# Designing a minibinder for a YokE-like PH domain

Our target is the YokE-like PH domain-containing protein from Alkalihalobacillus trypoxylicola.

Target sequence: MLPIVKQKCVEIRQEIHWTEKRIIESSFHIILDKKQLLIKDEKIPISKILDISYRIDQKQSSIGYLYLHTIHGVRTFHIREDPTYFIEIFKKIRSETEQYG

Starting binder: NNNPPIPKSPPSPEVQALWEELVDKIEELRAQGVGKGRRLSKKERRELARIVLKILKEDPENKAYHKEMARRLMRHQGIDYEEVMAVVDELQ

The predicted pose of the binder on its target:
């Protein structure tokens, strides 16, 4: 039985108030199970996800990128946590989605 | 870092439909045992190759992206991408 896994994603917003720049960070999780990936209110079936990849930006050592490649296009998320376990489980779900009885 | 090329724009409805066709065909083949010890037949390779070729012709500006995504999808599903692409090359 494959686990349900979550990947924390961050949203970074810059506000300019007079002479002050503020960085506002909020977070949400994308949630993966055997059937689908849940992104806030959006559900994407596993069958429509082509691959999940990532990049660590060494110039911004605390911020990376997660790429969700779907038949509907590429979605990009900012991440601070290592996604390799999340991606490993995705690959296992794809491999273990069997049609045999 | 194993990032594919990023496509220039979202896929058109036509490209989306072709990708759905590819995914559906792969699911059908896996239900018949492909990727679980049974290899693609010559006919099955041609069926997959025709869909891939349609994708490449429909969105030629993102050819490298589509090839890489098809490779990753097929590898995850136990389908020999190189065998399929050999037929794609023959069909060009």
């Amino acid at each position: 039985m494959l686990p349900i896994v979550k990947q924390k994603c961050v949203e970074i917003r810059q506000e300019i108030h007079w002479t002050e720049k503020r960085i506002i960070e909020s977070s949400f999780h994308i949630i993966l199970d055997k059937k689908q990936l849940l992104i806030k209110d959006e559900k994407i079936p596993i069958s429509k996800i082509l691959d999940i990849s990532y990049r660590i930006d060494q110039k911004q050592s605390s911020i990376g990128y997660l790429y969700l490649h779907t038949i509907h296009g590429v979605r990009t998320f900012h991440i601070r946590e290592d996604p390799t376990y999340f991606i490993e489980i995705f690959k296992k779900i794809r491999s273990e989605t069997e049609q045999y009885g | 870092n194993n990032n594919p090329p990023i496509p220039k724009s979202p896929p058109s409805p036509e490209v989306q439909a072709l990708w759905e066709e590819l995914v559906d065909k792969i699911e059908e083949l896996r239900a018949q045992g492909v990727g679980k010890g049974r290899r693609l037949s010559k006919k099955e390779r041609r069926e997959l190759a025709r869909i891939v070729l349609k994708i490449l012709k429909e969105d030629p500006e993102n050819k490298a992206y589509h090839k890489e995504m098809a490779r990753r999808l097929m590898r995850h599903q136990g389908i020999d991408y190189e065998e399929v692409m050999a037929v794609v090359d023959e069909l060009q």

Every structure and binding outcome here is computed from a model of the complex, not measured.

## The helical contacts

We begin by changing the binder's arginine 30 to lysine and histidine 76 to lysine. Predicted binding worsens sharply. In the parent, our best design so far, Arg30 hydrogen-bonds to the target's Ser95 backbone and forms a salt bridge with its Glu98, while His76 rests against its Lys91. Like charges may now clash there, but the candidate has no reliable pose to inspect.

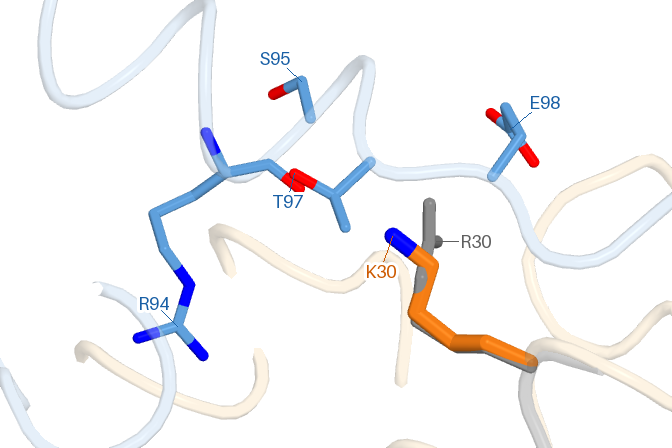
Arginine 30 to lysine, overlaid on the parent's pose near target Arg94, Ser95 and Glu98, with the old side chain gray, the new one orange and target residues blue. In every panel, a dashed line is a polar contact in that particular model; the text goes by what most predictions agree on, which may be fewer bonds.

Take glutamine 16 to asparagine and glutamine 32 to tyrosine; the binder is now expected to bind much less readily. Gln16 lies against the target's His72, whereas Gln32 has no lasting contact. Asparagine may be too short, though the uncertain pose leaves that open.

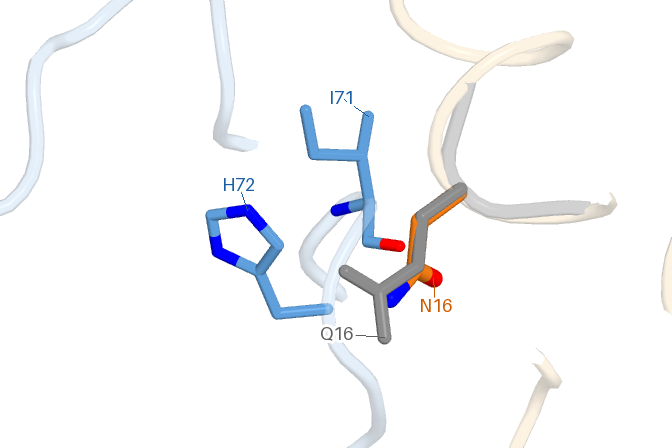
Glutamine 16 to asparagine, overlaid on the parent's pose beside target Ile71 and His72.

Once we change glutamate 27 to asparagine and lysine 36 to aspartate, the modelled interaction weakens. Glu27 only grazes the target's Ser47, but Lys36 touches its Tyr100 and pairs with its Glu98. No dependable pose emerges, and repulsion between Asp36 and that glutamate is one plausible reason.

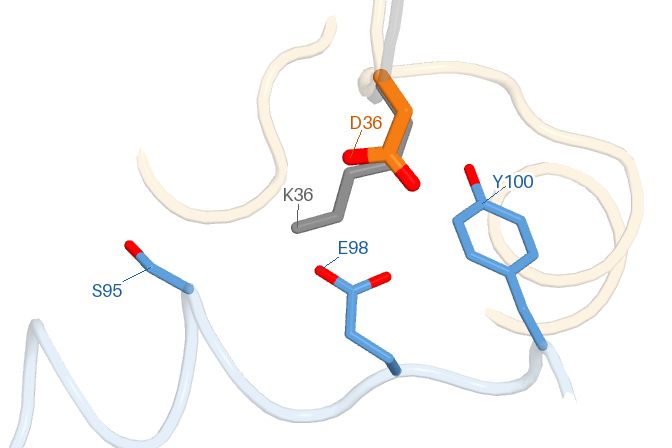
Lysine 36 to aspartate, overlaid on the parent's pose near target Ser95, Glu98 and Tyr100.

For tryptophan 19 to phenylalanine with arginine 30 to lysine, the prediction is little difference. Yet the binder sits differently. Trp19 covers the target's Leu50 and Ile71, whereas Phe19 meets its His72 and Gly73, and Lys30 keeps none of the arginine's contacts. So lysine at 30 can be tolerated, at least in this pairing. We keep the parent.

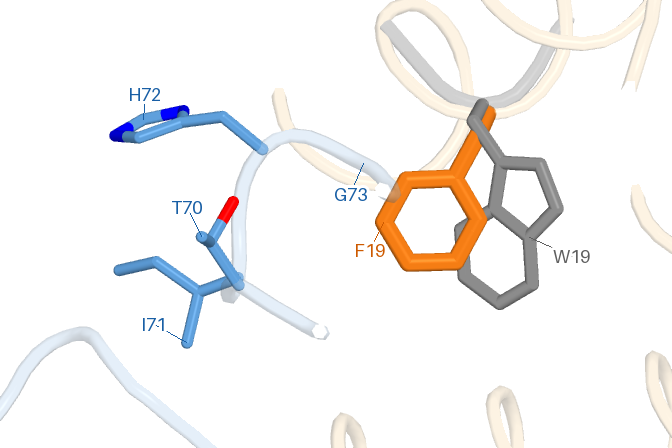
Tryptophan 19 to phenylalanine near target Ile71, His72 and Gly73, with the old binder overlaid on the new pose.

Predicted binding with methionine 69 to glutamine and glutamine 77 to lysine falls steeply, and the pose is uncertain. The parent's Met69 nestles against the target's Leu50 and His69, and Gln77 hydrogen-bonds to the backbone of its Arg94. We may be paying for polarity at a greasy patch, a positive charge beside arginine, or both.

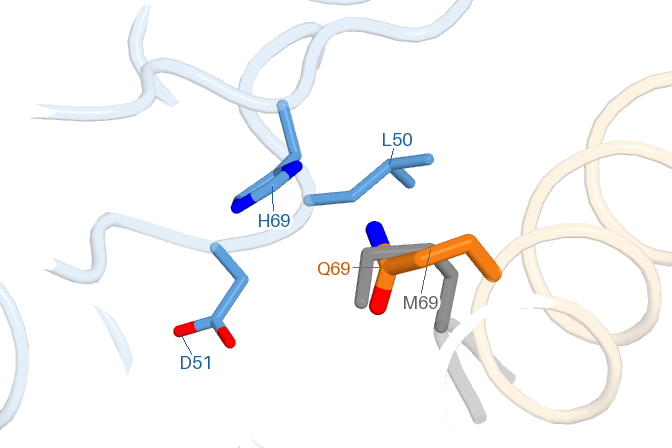
Methionine 69 to glutamine, with target Leu50, Asp51 and His69.

Try glycine 33 to leucine and glutamine 77 to glutamate; the model has the binder engaging less readily, without a clear pose. Gly33 merely brushes the target's Tyr100, and leucine may restrict the binder's loop. Glutamate might seem suited to the target's Arg94, but it lacks the amide that can donate a hydrogen bond to that residue's backbone.

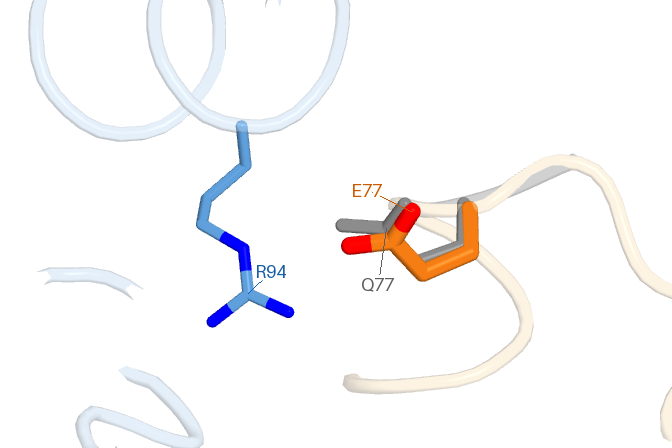
Glutamine 77 to glutamate, overlaid on the parent's pose beside target Arg94.

## The N-terminal tail and the target's strands

Once we change asparagine 1 to glutamate and asparagine 2 to tryptophan, the predicted interaction strengthens. Asn1 only skims the target's Tyr54, and neither new residue makes a steady contact. Further along, the binder's Asn3 gains a hydrogen bond to target Ser53, and Ile6 adds contact with target His69 and Val74. Meanwhile Pro7 leaves that valine, and Lys36 loses its salt bridge. The benefit may be indirect, through a reseated tail. This candidate becomes the parent.

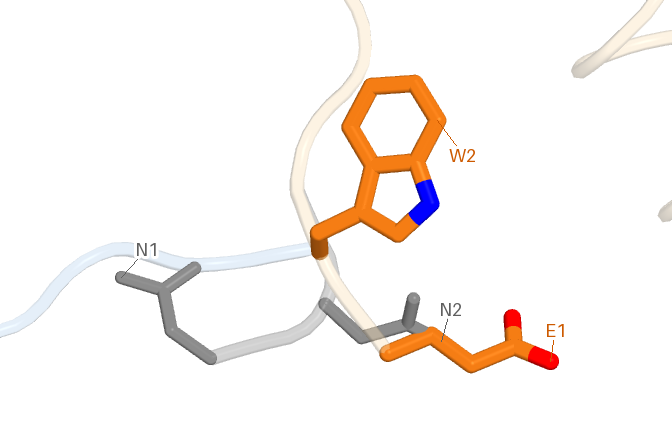
Asparagine 1 to glutamate and asparagine 2 to tryptophan, with the old binder overlaid on the new pose and no target residue near enough to draw.

For isoleucine 6 to leucine with methionine 69 to arginine, the forecast is much worse. Ile6 fits against the target's Tyr67, His69 and Val74, and leucine branches differently. Arginine brings charge to the spot where Met69 meets target Leu50. Either could explain why the model finds no secure placement.

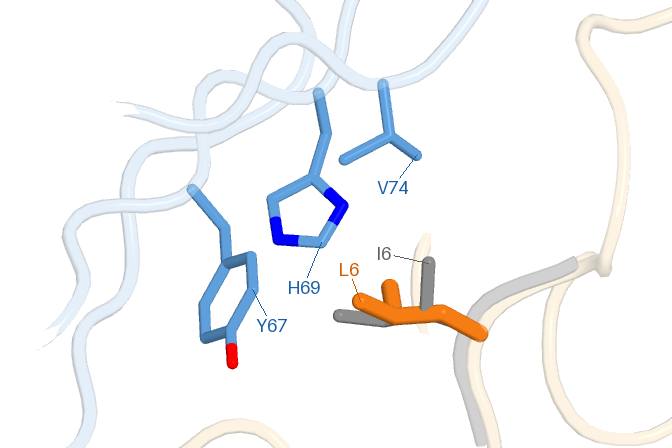
Isoleucine 6 to leucine, overlaid on the parent's pose with target Tyr67, His69 and Val74.

## Around the target's Ile71 loop and Arg94 helix

Modelled binding with glutamate 20 to valine and histidine 76 to lysine drops sharply. Valine keeps Glu20's contact with target Ile71. But where His76 leans on the target's Lys91 and Arg94, Lys76 only grazes them and Glu98. Both candidates carrying Lys76 fare badly, which suggests, without isolating it, that positive charge is unwelcome here.

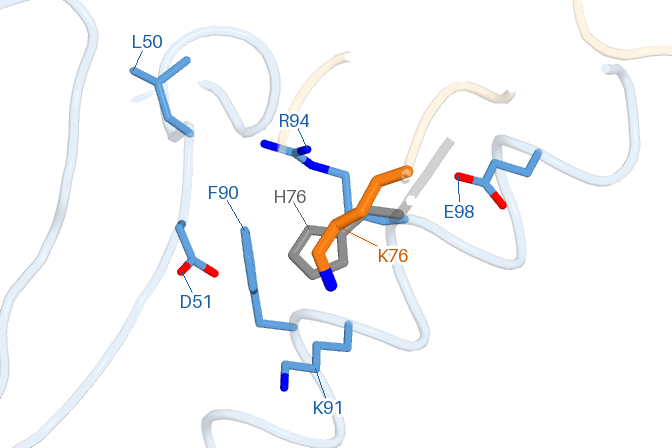
Histidine 76 to lysine, with target residues including Lys91, Arg94 and Glu98.

Now glutamine 16 to asparagine and histidine 76 to serine; the binder is predicted to bind less readily. Gln16 hydrogen-bonds to target His72, while the shorter Asn16 scarcely reaches it. Ser76 trades the histidine's packing for a light touch on target Arg94 and Ser95. Elsewhere, the binder's Glu1 gains target Tyr54, but Ile6 loses target His69 and Val23 loses target Ser47.

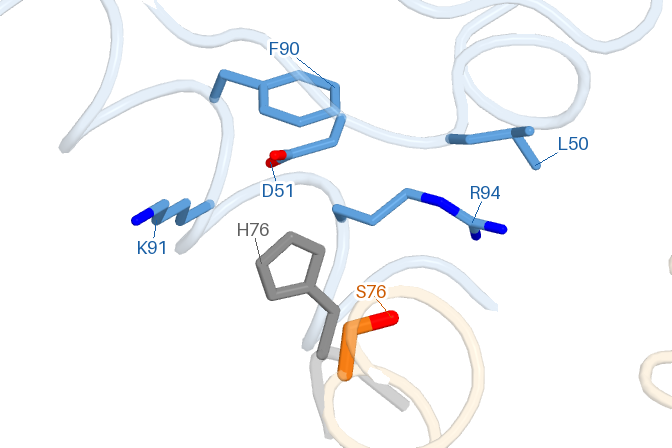
Histidine 76 to serine, with target residues including Asp51, Lys91 and Arg94.

Once tyrosine 65 to leucine and methionine 69 to arginine go in, the computed interaction weakens greatly, leaving no trustworthy pose. Tyr65 hydrogen-bonds to the target's His69 and packs against it and Val74. Leucine cannot make that bond, and arginine again replaces the nonpolar methionine next to target Leu50.

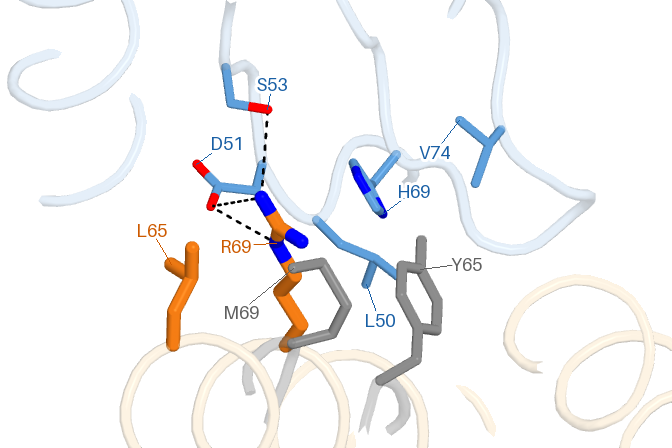
Methionine 69 to arginine and tyrosine 65 to leucine, with target Leu50, Asp51, His69 and Val74.

For tryptophan 19 to valine with lysine 36 to tyrosine, the predicted verdict is far worse. Lys36 has no steady contact in this parent, so suspicion falls on position 19. We have no firm pose, but valine is probably too small to span the target's Leu50 and Ile71.

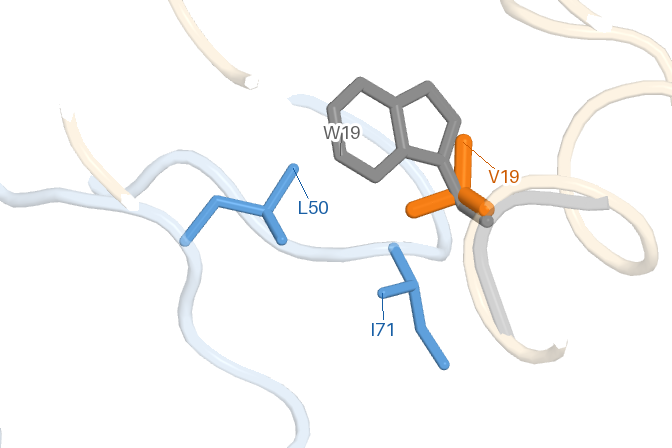
Tryptophan 19 to valine, overlaid on the parent's pose beside target Leu50 and Ile71.

Expected binding with proline 11 to threonine and leucine 73 to glutamine declines. Pro11 sits against the target's His72 and Gly73, which Thr11 hardly touches, perhaps because the binder's loop loses rigidity. Gln73 actually makes fuller contact with target Leu50 than Leu73 does, but the binder's Ile6 slips off target His69.

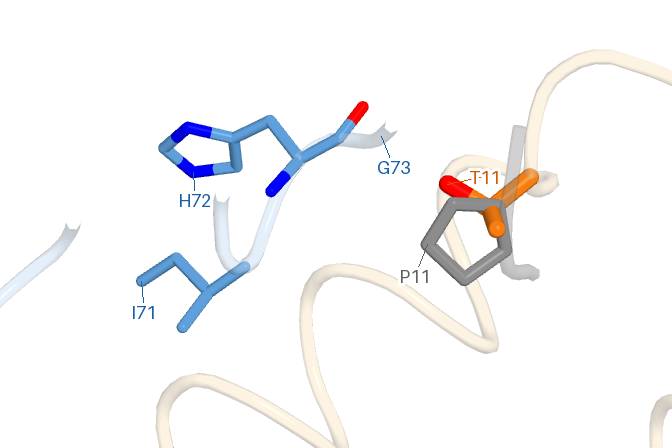
Proline 11 to threonine, with target Ile71, His72 and Gly73.

## The surface around the target's Ser47 and Leu50

Consider glutamine 16 to serine and valine 23 to tryptophan; the modelled binder binds far less readily and finds no clear position. Serine probably falls short of Gln16's hydrogen bond to target His72. Tryptophan may also crowd the place where compact Val23 meets target Ser47.

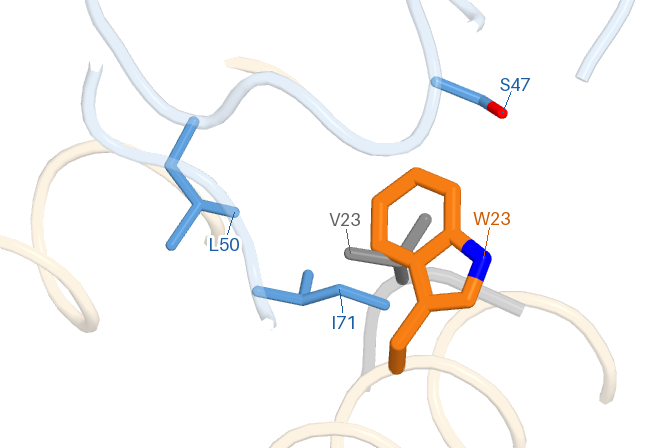
Valine 23 to tryptophan, with target Ser47, Leu50 and Ile71.

Once we introduce glutamate 20 to alanine and leucine 73 to tryptophan, the predicted interaction is much weaker. Alanine trims the side chain resting on target Ile71. Leu73 only brushes the target's Leu50 and Arg94, but that need not mean there is room for tryptophan. With the pose unresolved, both explanations remain guesses.

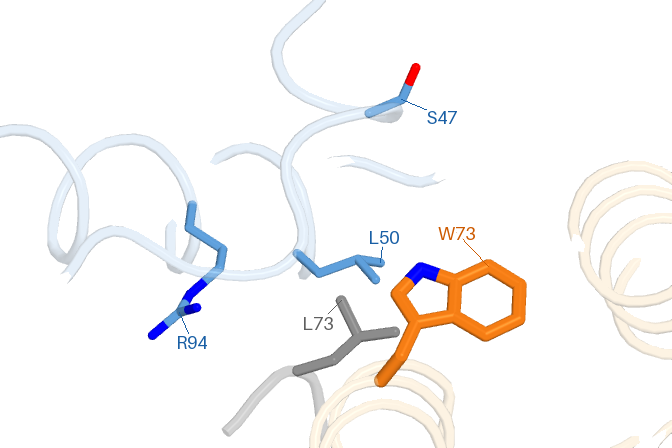
Leucine 73 to tryptophan, with target Ser47, Leu50 and Arg94.

For valine 23 to leucine with tyrosine 65 to serine, the prediction is far worse, with no reliable pose. Leucine adds bulk where Val23 meets target Ser47. Serine keeps a hydroxyl, but presumably lacks the reach and the ring that let Tyr65 engage the target's His69 and Val74.

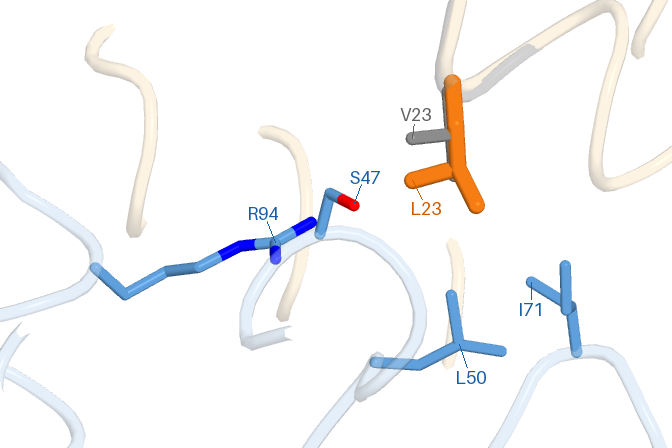
Valine 23 to leucine, overlaid on the parent's pose with target Ser47, Leu50, Ile71 and Arg94.

Computed binding with isoleucine 6 to leucine and tryptophan 19 to glutamate worsens greatly, and the placement is uncertain. Glutamate puts a charge where Trp19 covers the target's Leu50 and Ile71, which is likely costly. Leucine may also fit the target's Tyr67, His69 and Val74 poorly, but we never see it alone.

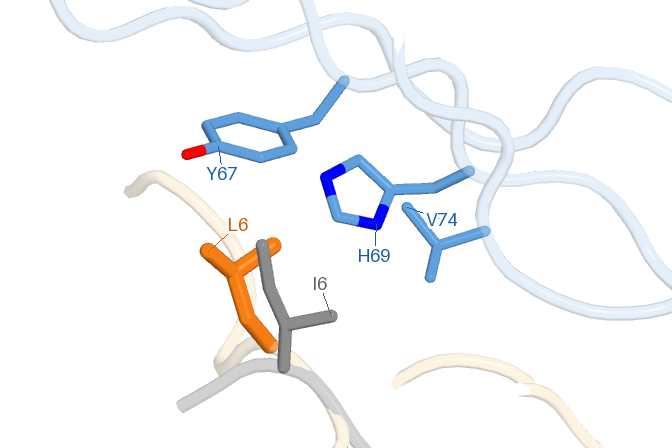
Isoleucine 6 to leucine, with target Tyr67, His69 and Val74.

Take histidine 76 to glycine and tyrosine 81 to phenylalanine; the binder is now predicted to bind much more readily. Gly76 gives up the histidine's packing on target Lys91 and Arg94 and only skims target Arg94 and Ser95. Neither Tyr81 nor Phe81 touches the target steadily. The contacts do not explain the gain, and we cannot credit either substitution alone. Both are carried forward.

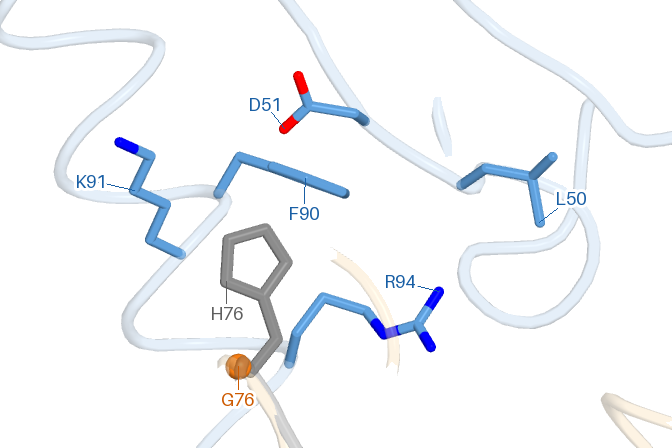
Histidine 76 to glycine, with target residues including Asp51, Lys91 and Arg94.

## The whole interface

That candidate is our best overall, with a confidently modelled interface and predicted binding far better than at the start. It carries Glu1, Trp2, Gly76 and Phe81.

Final binder: EWNPPIPKSPPSPEVQALWEELVDKIEELRAQGVGKGRRLSKKERRELARIVLKILKEDPENKAYHKEMARRLMRGQGIDFEEVMAVVDELQ

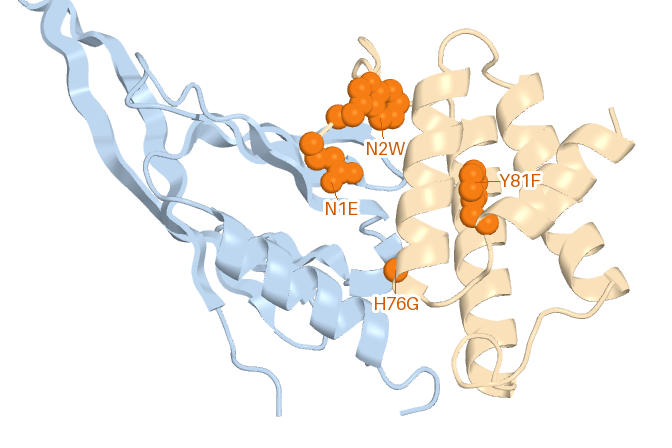
The final complex, with the target pale blue, the binder pale orange and side chains that differ from the start as orange spheres.

So what does this target want? Because the substitutions come in pairs, advice on any one position is an inference.

The predictions favor nonpolar and aromatic cover for the target's strands and the loop between them. The binder's Trp19 spans target Leu50 and Ile71, Met69 meets target Leu50 and His69, and Ile6 lies on target Tyr67 and Val74. Rigid Pro11 sits against target His72 and Gly73, and compact Val23 against target Ser47.

Around these, they favor polar groups with enough reach. The binder's Gln16 hydrogen-bonds to target His72, Tyr65 to target His69, and Arg30 to the target's Ser95 backbone, while Gln77 rests on target Arg94. Salt bridges join binder Glu20 to target Lys48 and binder Arg72, never varied here, to target Asp51.

The predictions argue against a small or charged residue at binder position 19, polarity or charge at 69, shorter side chains at 16 and 65, extra bulk at 23, and lysine at 76. Position 76 can do without a side chain, at least alongside Phe81. And residues with no steady target contact deserve attention, since both improving candidates change some.